The site addressed here mixed exposed methionine and isoleucine side chains with glutamates and an arginine, so a binder had to cover nonpolar surface while accommodating the charges beside it. The target was a sigma-54 factor interaction domain-containing protein from a Gemmatimonadota bacterium, and the binder was a 65-residue minibinder. All structures and changes in binding described here were computed, and none was checked by experiment.

Target sequence: MPPLRDRREDVPLLVQHFSVLFGQEMGMDPPAWTDPAMAVLQAYHFPGNIRELKNIVERALIESAGEEMEPEHLHLRTARTPPDDTAAAKGRRHPSDGVQGRPHRGRR

Starting binder sequence: SPMPERVVREIAEALSRGDASVLRRYSRSELRANKRAILEEFKRFMRARPDVPVSAFARFLRLVQ

The predicted pose of the binder on its target:
Amino acid sequence: MPPLRDRREDVPLLVQHFSVLFGQEMGMDPPAWTDPAMAVLQAYHFPGNIRELKNIVERALIESAGEEMEPEHLHLRTARTPPDDTAAAKGRRHPSDGVQGRPHRGRR
Amino acid sequence: SPMPERVVREIAEALSRGDASVLRRYSRSELRANKRAILEEFKRFMRARPDVPVSAFARFLRLVQ
Repeated sequence: MPPLRDRREDVPLLVQHFSVLFGQEMGMDPPAWTDPAMAVLQAYHFPGNIRELKNIVERALIESAGEEMEPEHLHLRTARTPPDDTAAAKGRRHPSDGVQGRPHRGRR
Repeated sequence: SPMPERVVREIAEALSRGDASVLRRYSRSELRANKRAILEEFKRFMRARPDVPVSAFARFLRLVQ
């Protein structure tokens, strides 16, 4: 199955599917999605593929609280921000073992 | 009546960890009366962390419906 970034025409249907599904779980009617919000999703690369789209919709339903979906309700990762170091999230690393070790002494 | 902000934050924080057991400490009517405050605080936790689970919060929404 191709990654979602290679079948962007499916994104609107999947969004509606997930909105209905999660609206039922949360006891709310699924809100309408504005054209700008949908456009943001259709331009996104979905590094986490369908699982990521599902999570984006779930969080957006909570952010909008049942109101019409706007771009500000979307929490998207940027390719640049993950873990590298920005935050130190490090996708690379944690200090725990690594390596270089601890403050030991080492440098001891 | 309105819960103190500290209590609202404690509930939202527990829900942000996936802990729905916190909901048993309050009546449905107390939770419903504070639904908006709890939702707004939960959104702050979601904005602060990318991996906040939402299932406990969904149970809260259904409970106070």

In the starting model, the binder's third helix lay against target R59, I62, E63, A65 and H75. The following loop reached target E58, R59 and I62, and the fourth helix met target I62 and M26. Each variant carried one swap and was compared with the baseline, meaning the best design up to that point.

The swap V52A shortened a binder loop residue that only grazed target R59. Computed binding was essentially unchanged, and the starting design remained the baseline. A52 formed a backbone hydrogen bond to R59, which brought no evident advantage.

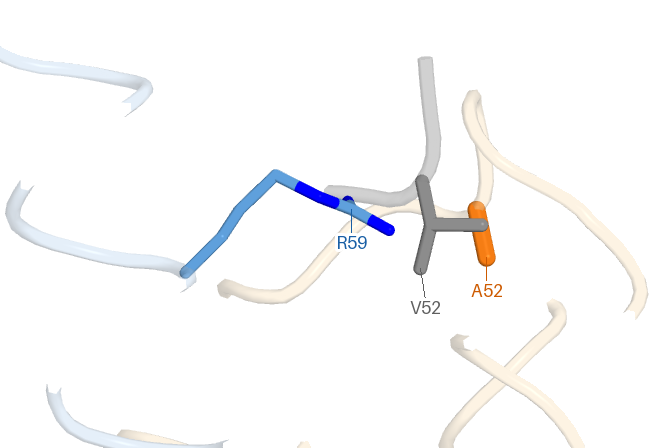
V52A is shown beside target R59, with the old side chain gray, the new one orange and the target residue blue. These views use one predicted model apiece and draw its polar contacts as dashes; the description keeps to bonds found in a majority of the models.

In the third helix, K43R replaced a lysine that lay against target E63 and hydrogen-bonded to its backbone. The modelled interface deteriorated, and the lysine was kept. The variant could not be placed reliably on the target, so no contacts were available to explain the loss.

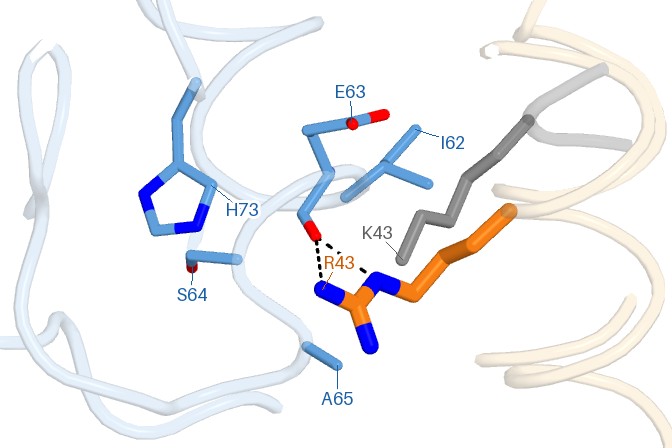
K43R is shown with target I62, E63, S64, A65 and H73.

A58K put a long, positively charged side chain in the fourth helix, where alanine had touched target M26. Computed binding went up, and this variant became the baseline. Binder K58 kept the M26 contact, rested against target E58 and formed salt bridges with target E25 and E58. Lysine probably suited this mixed surface because its hydrocarbon stem could cover methionine while its amino group reached the carboxylates.

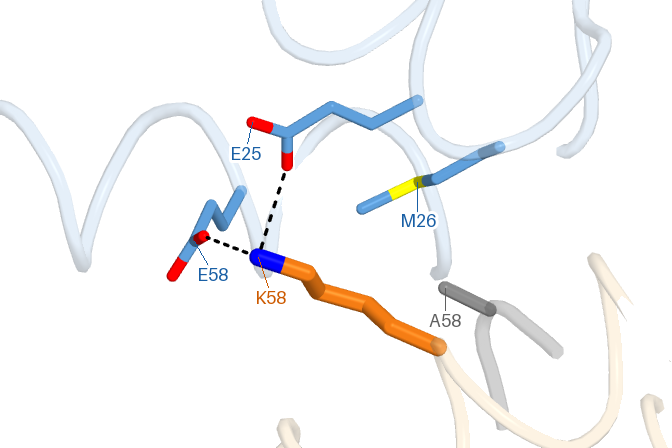
A58K is shown with target E25, M26 and E58.

One turn along the helix, L61Y exchanged a leucine that also contacted target M26 for tyrosine. The modelled interaction got much stronger, and the swap was carried forward with A58K. Y61 lay against both M26 and M28 of the target, while neighbouring binder R62 gained a contact with M26 and a hydrogen bond to the backbone of target Q24. Aromatic rings pair well with methionine, and the gain may have reflected both the wider coverage and the recruitment of R62.

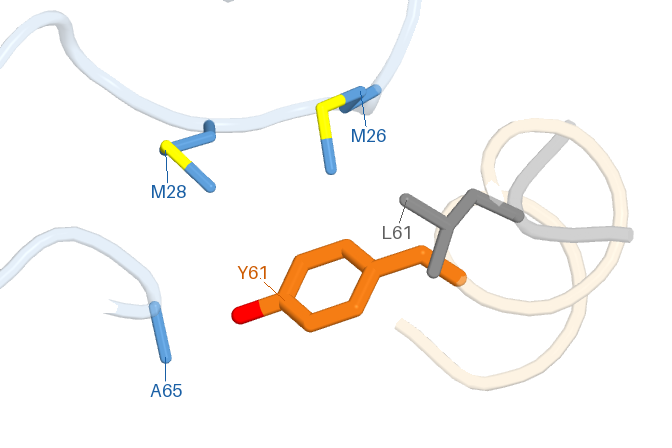
L61Y is shown with target M26, M28 and A65.

V52A was tested again on this baseline, in which the valine already made a backbone hydrogen bond to target R59. Computed binding held steady, and valine stayed. Alanine preserved the bond, as expected for a main-chain interaction, and binder P50 gained its own backbone hydrogen bond to R59 without apparent benefit.

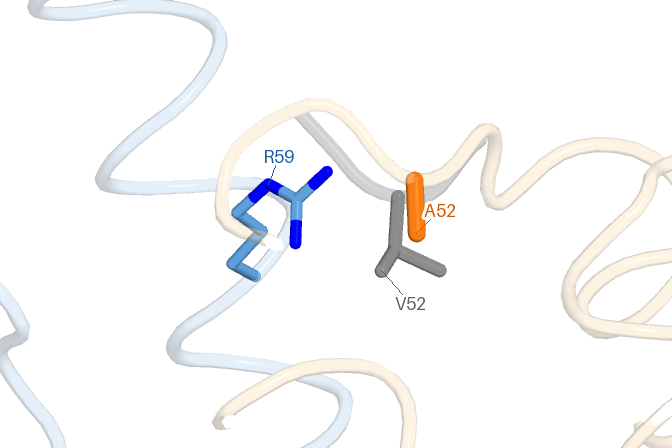
V52A is shown next to target R59.

K43R was also repeated, with the lysine still touching target E63 and bonding to its backbone. The modelled interaction got weaker, and the swap was dropped. Arginine retained both contacts and added a salt bridge to E63, but binder M46 lost its contact with target R59. Accommodating the bulkier guanidinium group may have cost more in nearby packing than the new charge pair returned.

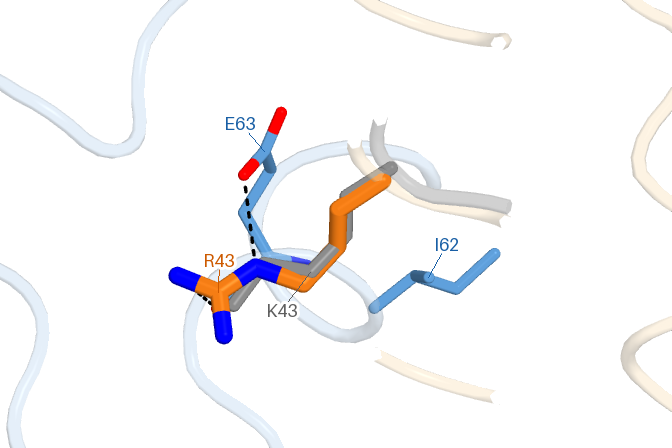
K43R is shown with target I62 and E63.

F57Y added a hydroxyl to a fourth-helix phenylalanine that sat against target I62. Computed binding went down sharply. Y57 still touched I62, so the contacts did not account for the result. One possibility was that the hydroxyl entered a snug nonpolar environment without a hydrogen-bonding partner.

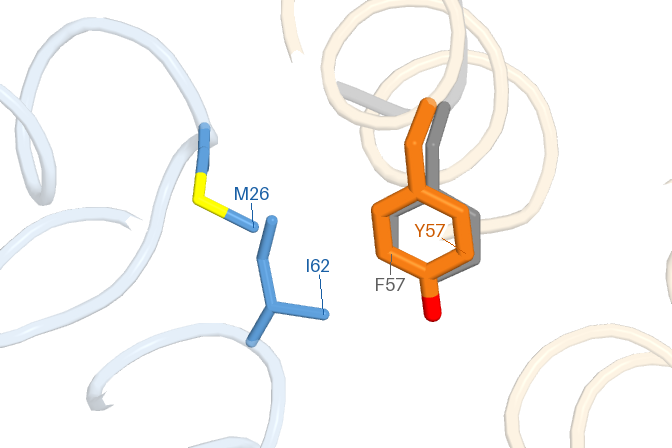
F57Y is shown with target M26 and I62.

R62E reversed the charge of the binder arginine that bonded to the backbone of target Q24 and lay on target M26. The modelled interface deteriorated markedly. Glutamate kept the M26 contact but lost the hydrogen bond, consistent with its inability to donate one to a backbone carbonyl. Repulsion from nearby target E25 may have added to the penalty.

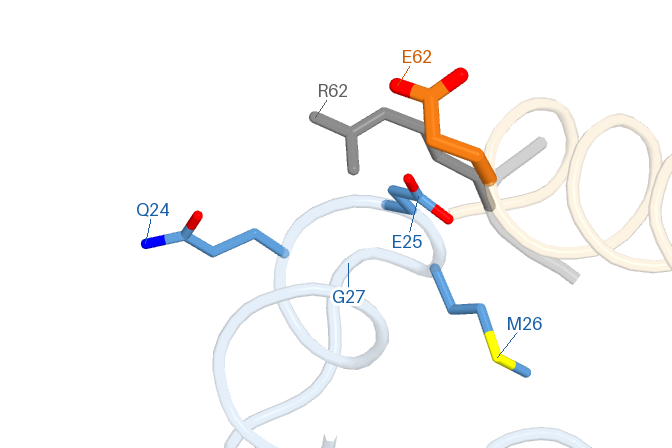
R62E is shown with target Q24, E25, M26 and G27.

Back in the third helix, R47I substituted a branched nonpolar residue for an arginine that formed a salt bridge with target E63. The result was a much weaker modelled interaction. I47 touched target H75 instead, which apparently could not make up for the lost charge pair.

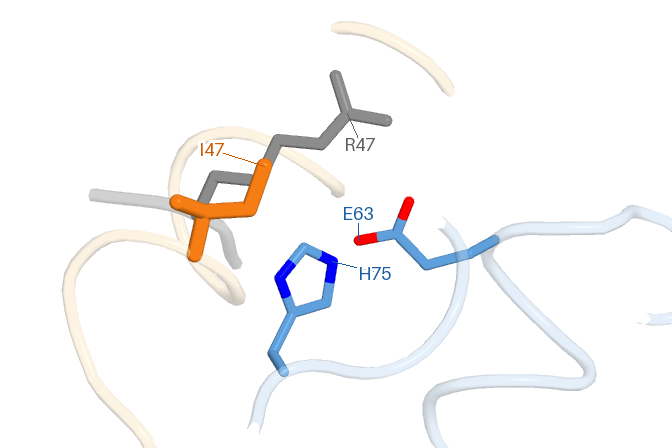
R47I is shown with target E63 and H75.

K43H placed an imidazole ring where lysine had contacted target E63 and bonded to its backbone. A large drop in computed binding followed. Histidine remained against E63 but made no hydrogen bond, probably because it lacked the reach and flexibility of lysine.

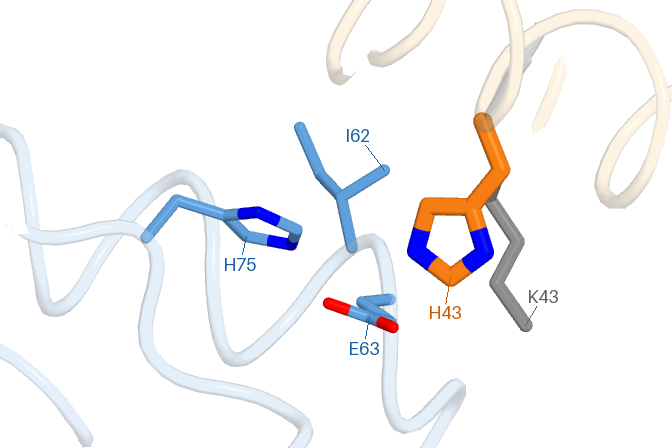
K43H is shown with target I62, E63 and H75.

R62K exchanged one basic residue for another at the binder position that engaged target M26 and the Q24 backbone. The modelled interaction was about as strong as before, and arginine remained in the baseline. Lysine reproduced both contacts, suggesting that either long, positively charged hydrogen-bond donor could serve here.

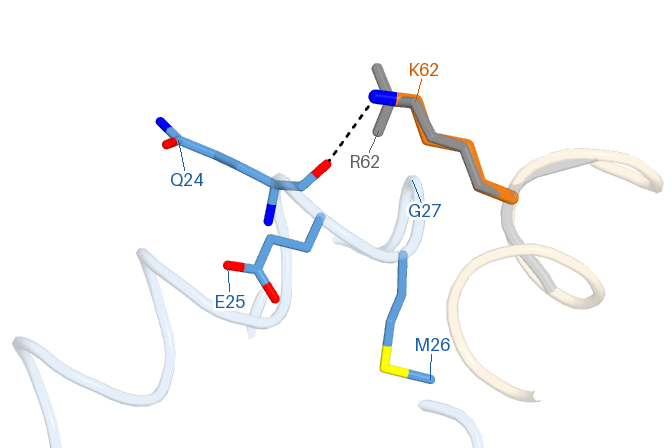
R62K is shown with target Q24, E25, M26 and G27, with the old binder superimposed on the new pose.

K43N introduced a short, neutral amide in place of the lysine that lay along target E63 and bonded to its main chain. The modelled interface deteriorated severely. Like histidine, asparagine touched E63 without forming the hydrogen bond. Both fared worse than arginine, which had kept the bond on the same baseline, supporting the inference that reaching this backbone mattered.

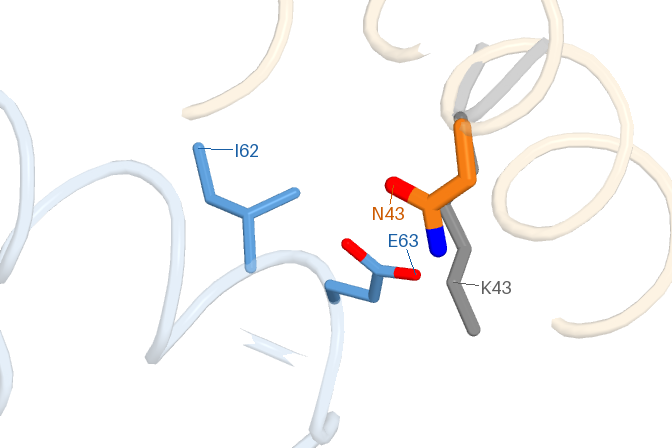
K43N is shown with target I62 and E63.

F42L replaced a third-helix aromatic ring that rested on target I62 with a smaller aliphatic group. Computed binding fell steeply. No dependable arrangement of the complex emerged, leaving the contacts of leucine unknown. The ring may have been needed to cover I62 or to support the binder's own helices.

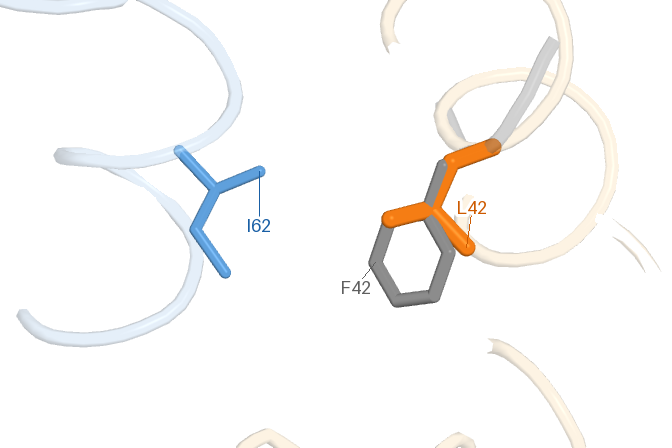
F42L is shown with target I62, with the variant superimposed on the earlier design's pose.

R62V put a short nonpolar side chain in place of the binder arginine that contacted target M26 and bonded to the Q24 backbone. The modelled interaction weakened. Valine lost the hydrogen bond and only brushed target E25 and M26. The penalty was smaller than with glutamate, plausibly because valine brought no negative charge toward E25.

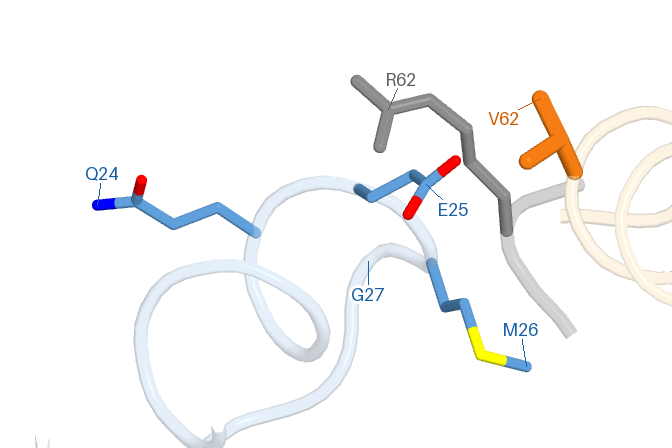
R62V is shown with target Q24, E25, M26 and G27.

L39M altered a third-helix leucine that made only marginal contact with target I62 and A65 in the baseline. Computed binding went down. Methionine skimmed A65 alone, and so small a change in contacts offered no clear explanation.

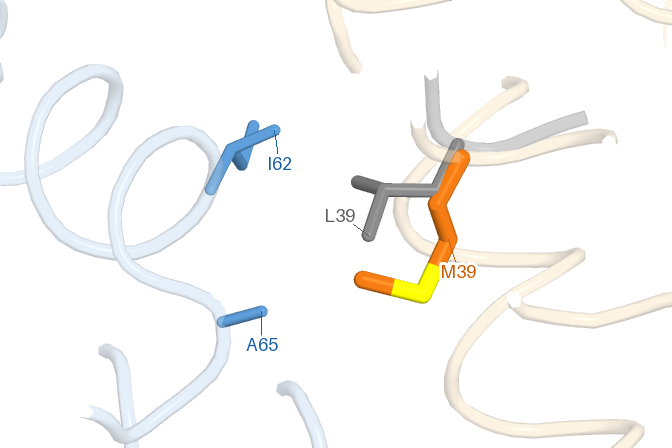
L39M is shown with target I62 and A65.

V52M lengthened the binder loop residue that made a backbone hydrogen bond to target R59. The modelled interface neither improved nor deteriorated appreciably, and the swap was not adopted. The bond persisted, and binder P50 again gained a backbone hydrogen bond to R59. The similar results for alanine, valine and methionine suggested that this side chain contributed little.

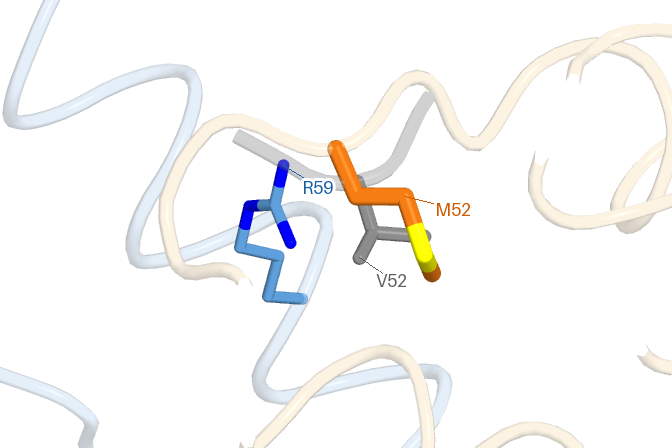
V52M is shown beside target R59.

K58N replaced the binder lysine that bridged target E25 and E58 and lay against target M26 and E58. The modelled interaction got weaker, so lysine was retained. Asparagine still touched M26 and hydrogen-bonded to E58, but both salt bridges disappeared. A short neutral donor appeared to be an incomplete substitute for a positive charge between the glutamates.

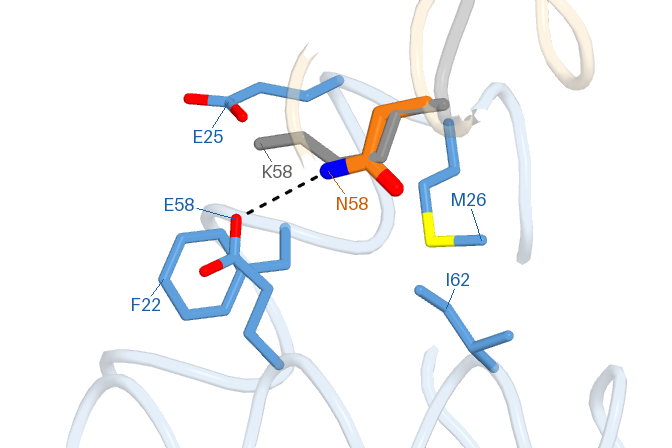
K58N is shown with target F22, E25, M26, E58 and I62.

The best design overall carried A58K and L61Y. Its computed binding was far above that of the starting design, and its interface was predicted with confidence.

Final binder sequence: SPMPERVVREIAEALSRGDASVLRRYSRSELRANKRAILEEFKRFMRARPDVPVSAFKRFYRLVQ

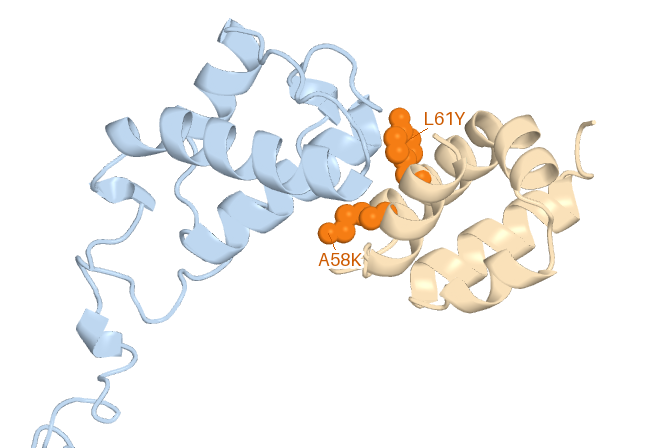
The whole final complex is shown with the target pale blue, the binder pale orange and the side chains changed by A58K and L61Y as orange spheres.

Taken together, the predictions favored aromatic side chains over the target's nonpolar patches and long basic side chains around them. Target I62 was best served by phenylalanine at binder positions 42 and 57, with binder M46 and V54 alongside, and target M26 and M28 by tyrosine at binder position 61. The glutamates favored binder K58, paired with target E25 and E58, and binder R47, paired with target E63. The target backbone called for long hydrogen-bond donors: lysine at binder position 43 for E63, and arginine or lysine at binder position 62 for Q24.

Within the binder, position 52 tolerated each side chain tried, whereas leucine was preferred to methionine at 39. The changes to avoid, according to the models, were shorter, uncharged residues at 43, 47, 58 or 62, an acidic residue at 62, arginine at 43 despite its added salt bridge, leucine in place of the ring at 42, and a hydroxyl on the ring at 57.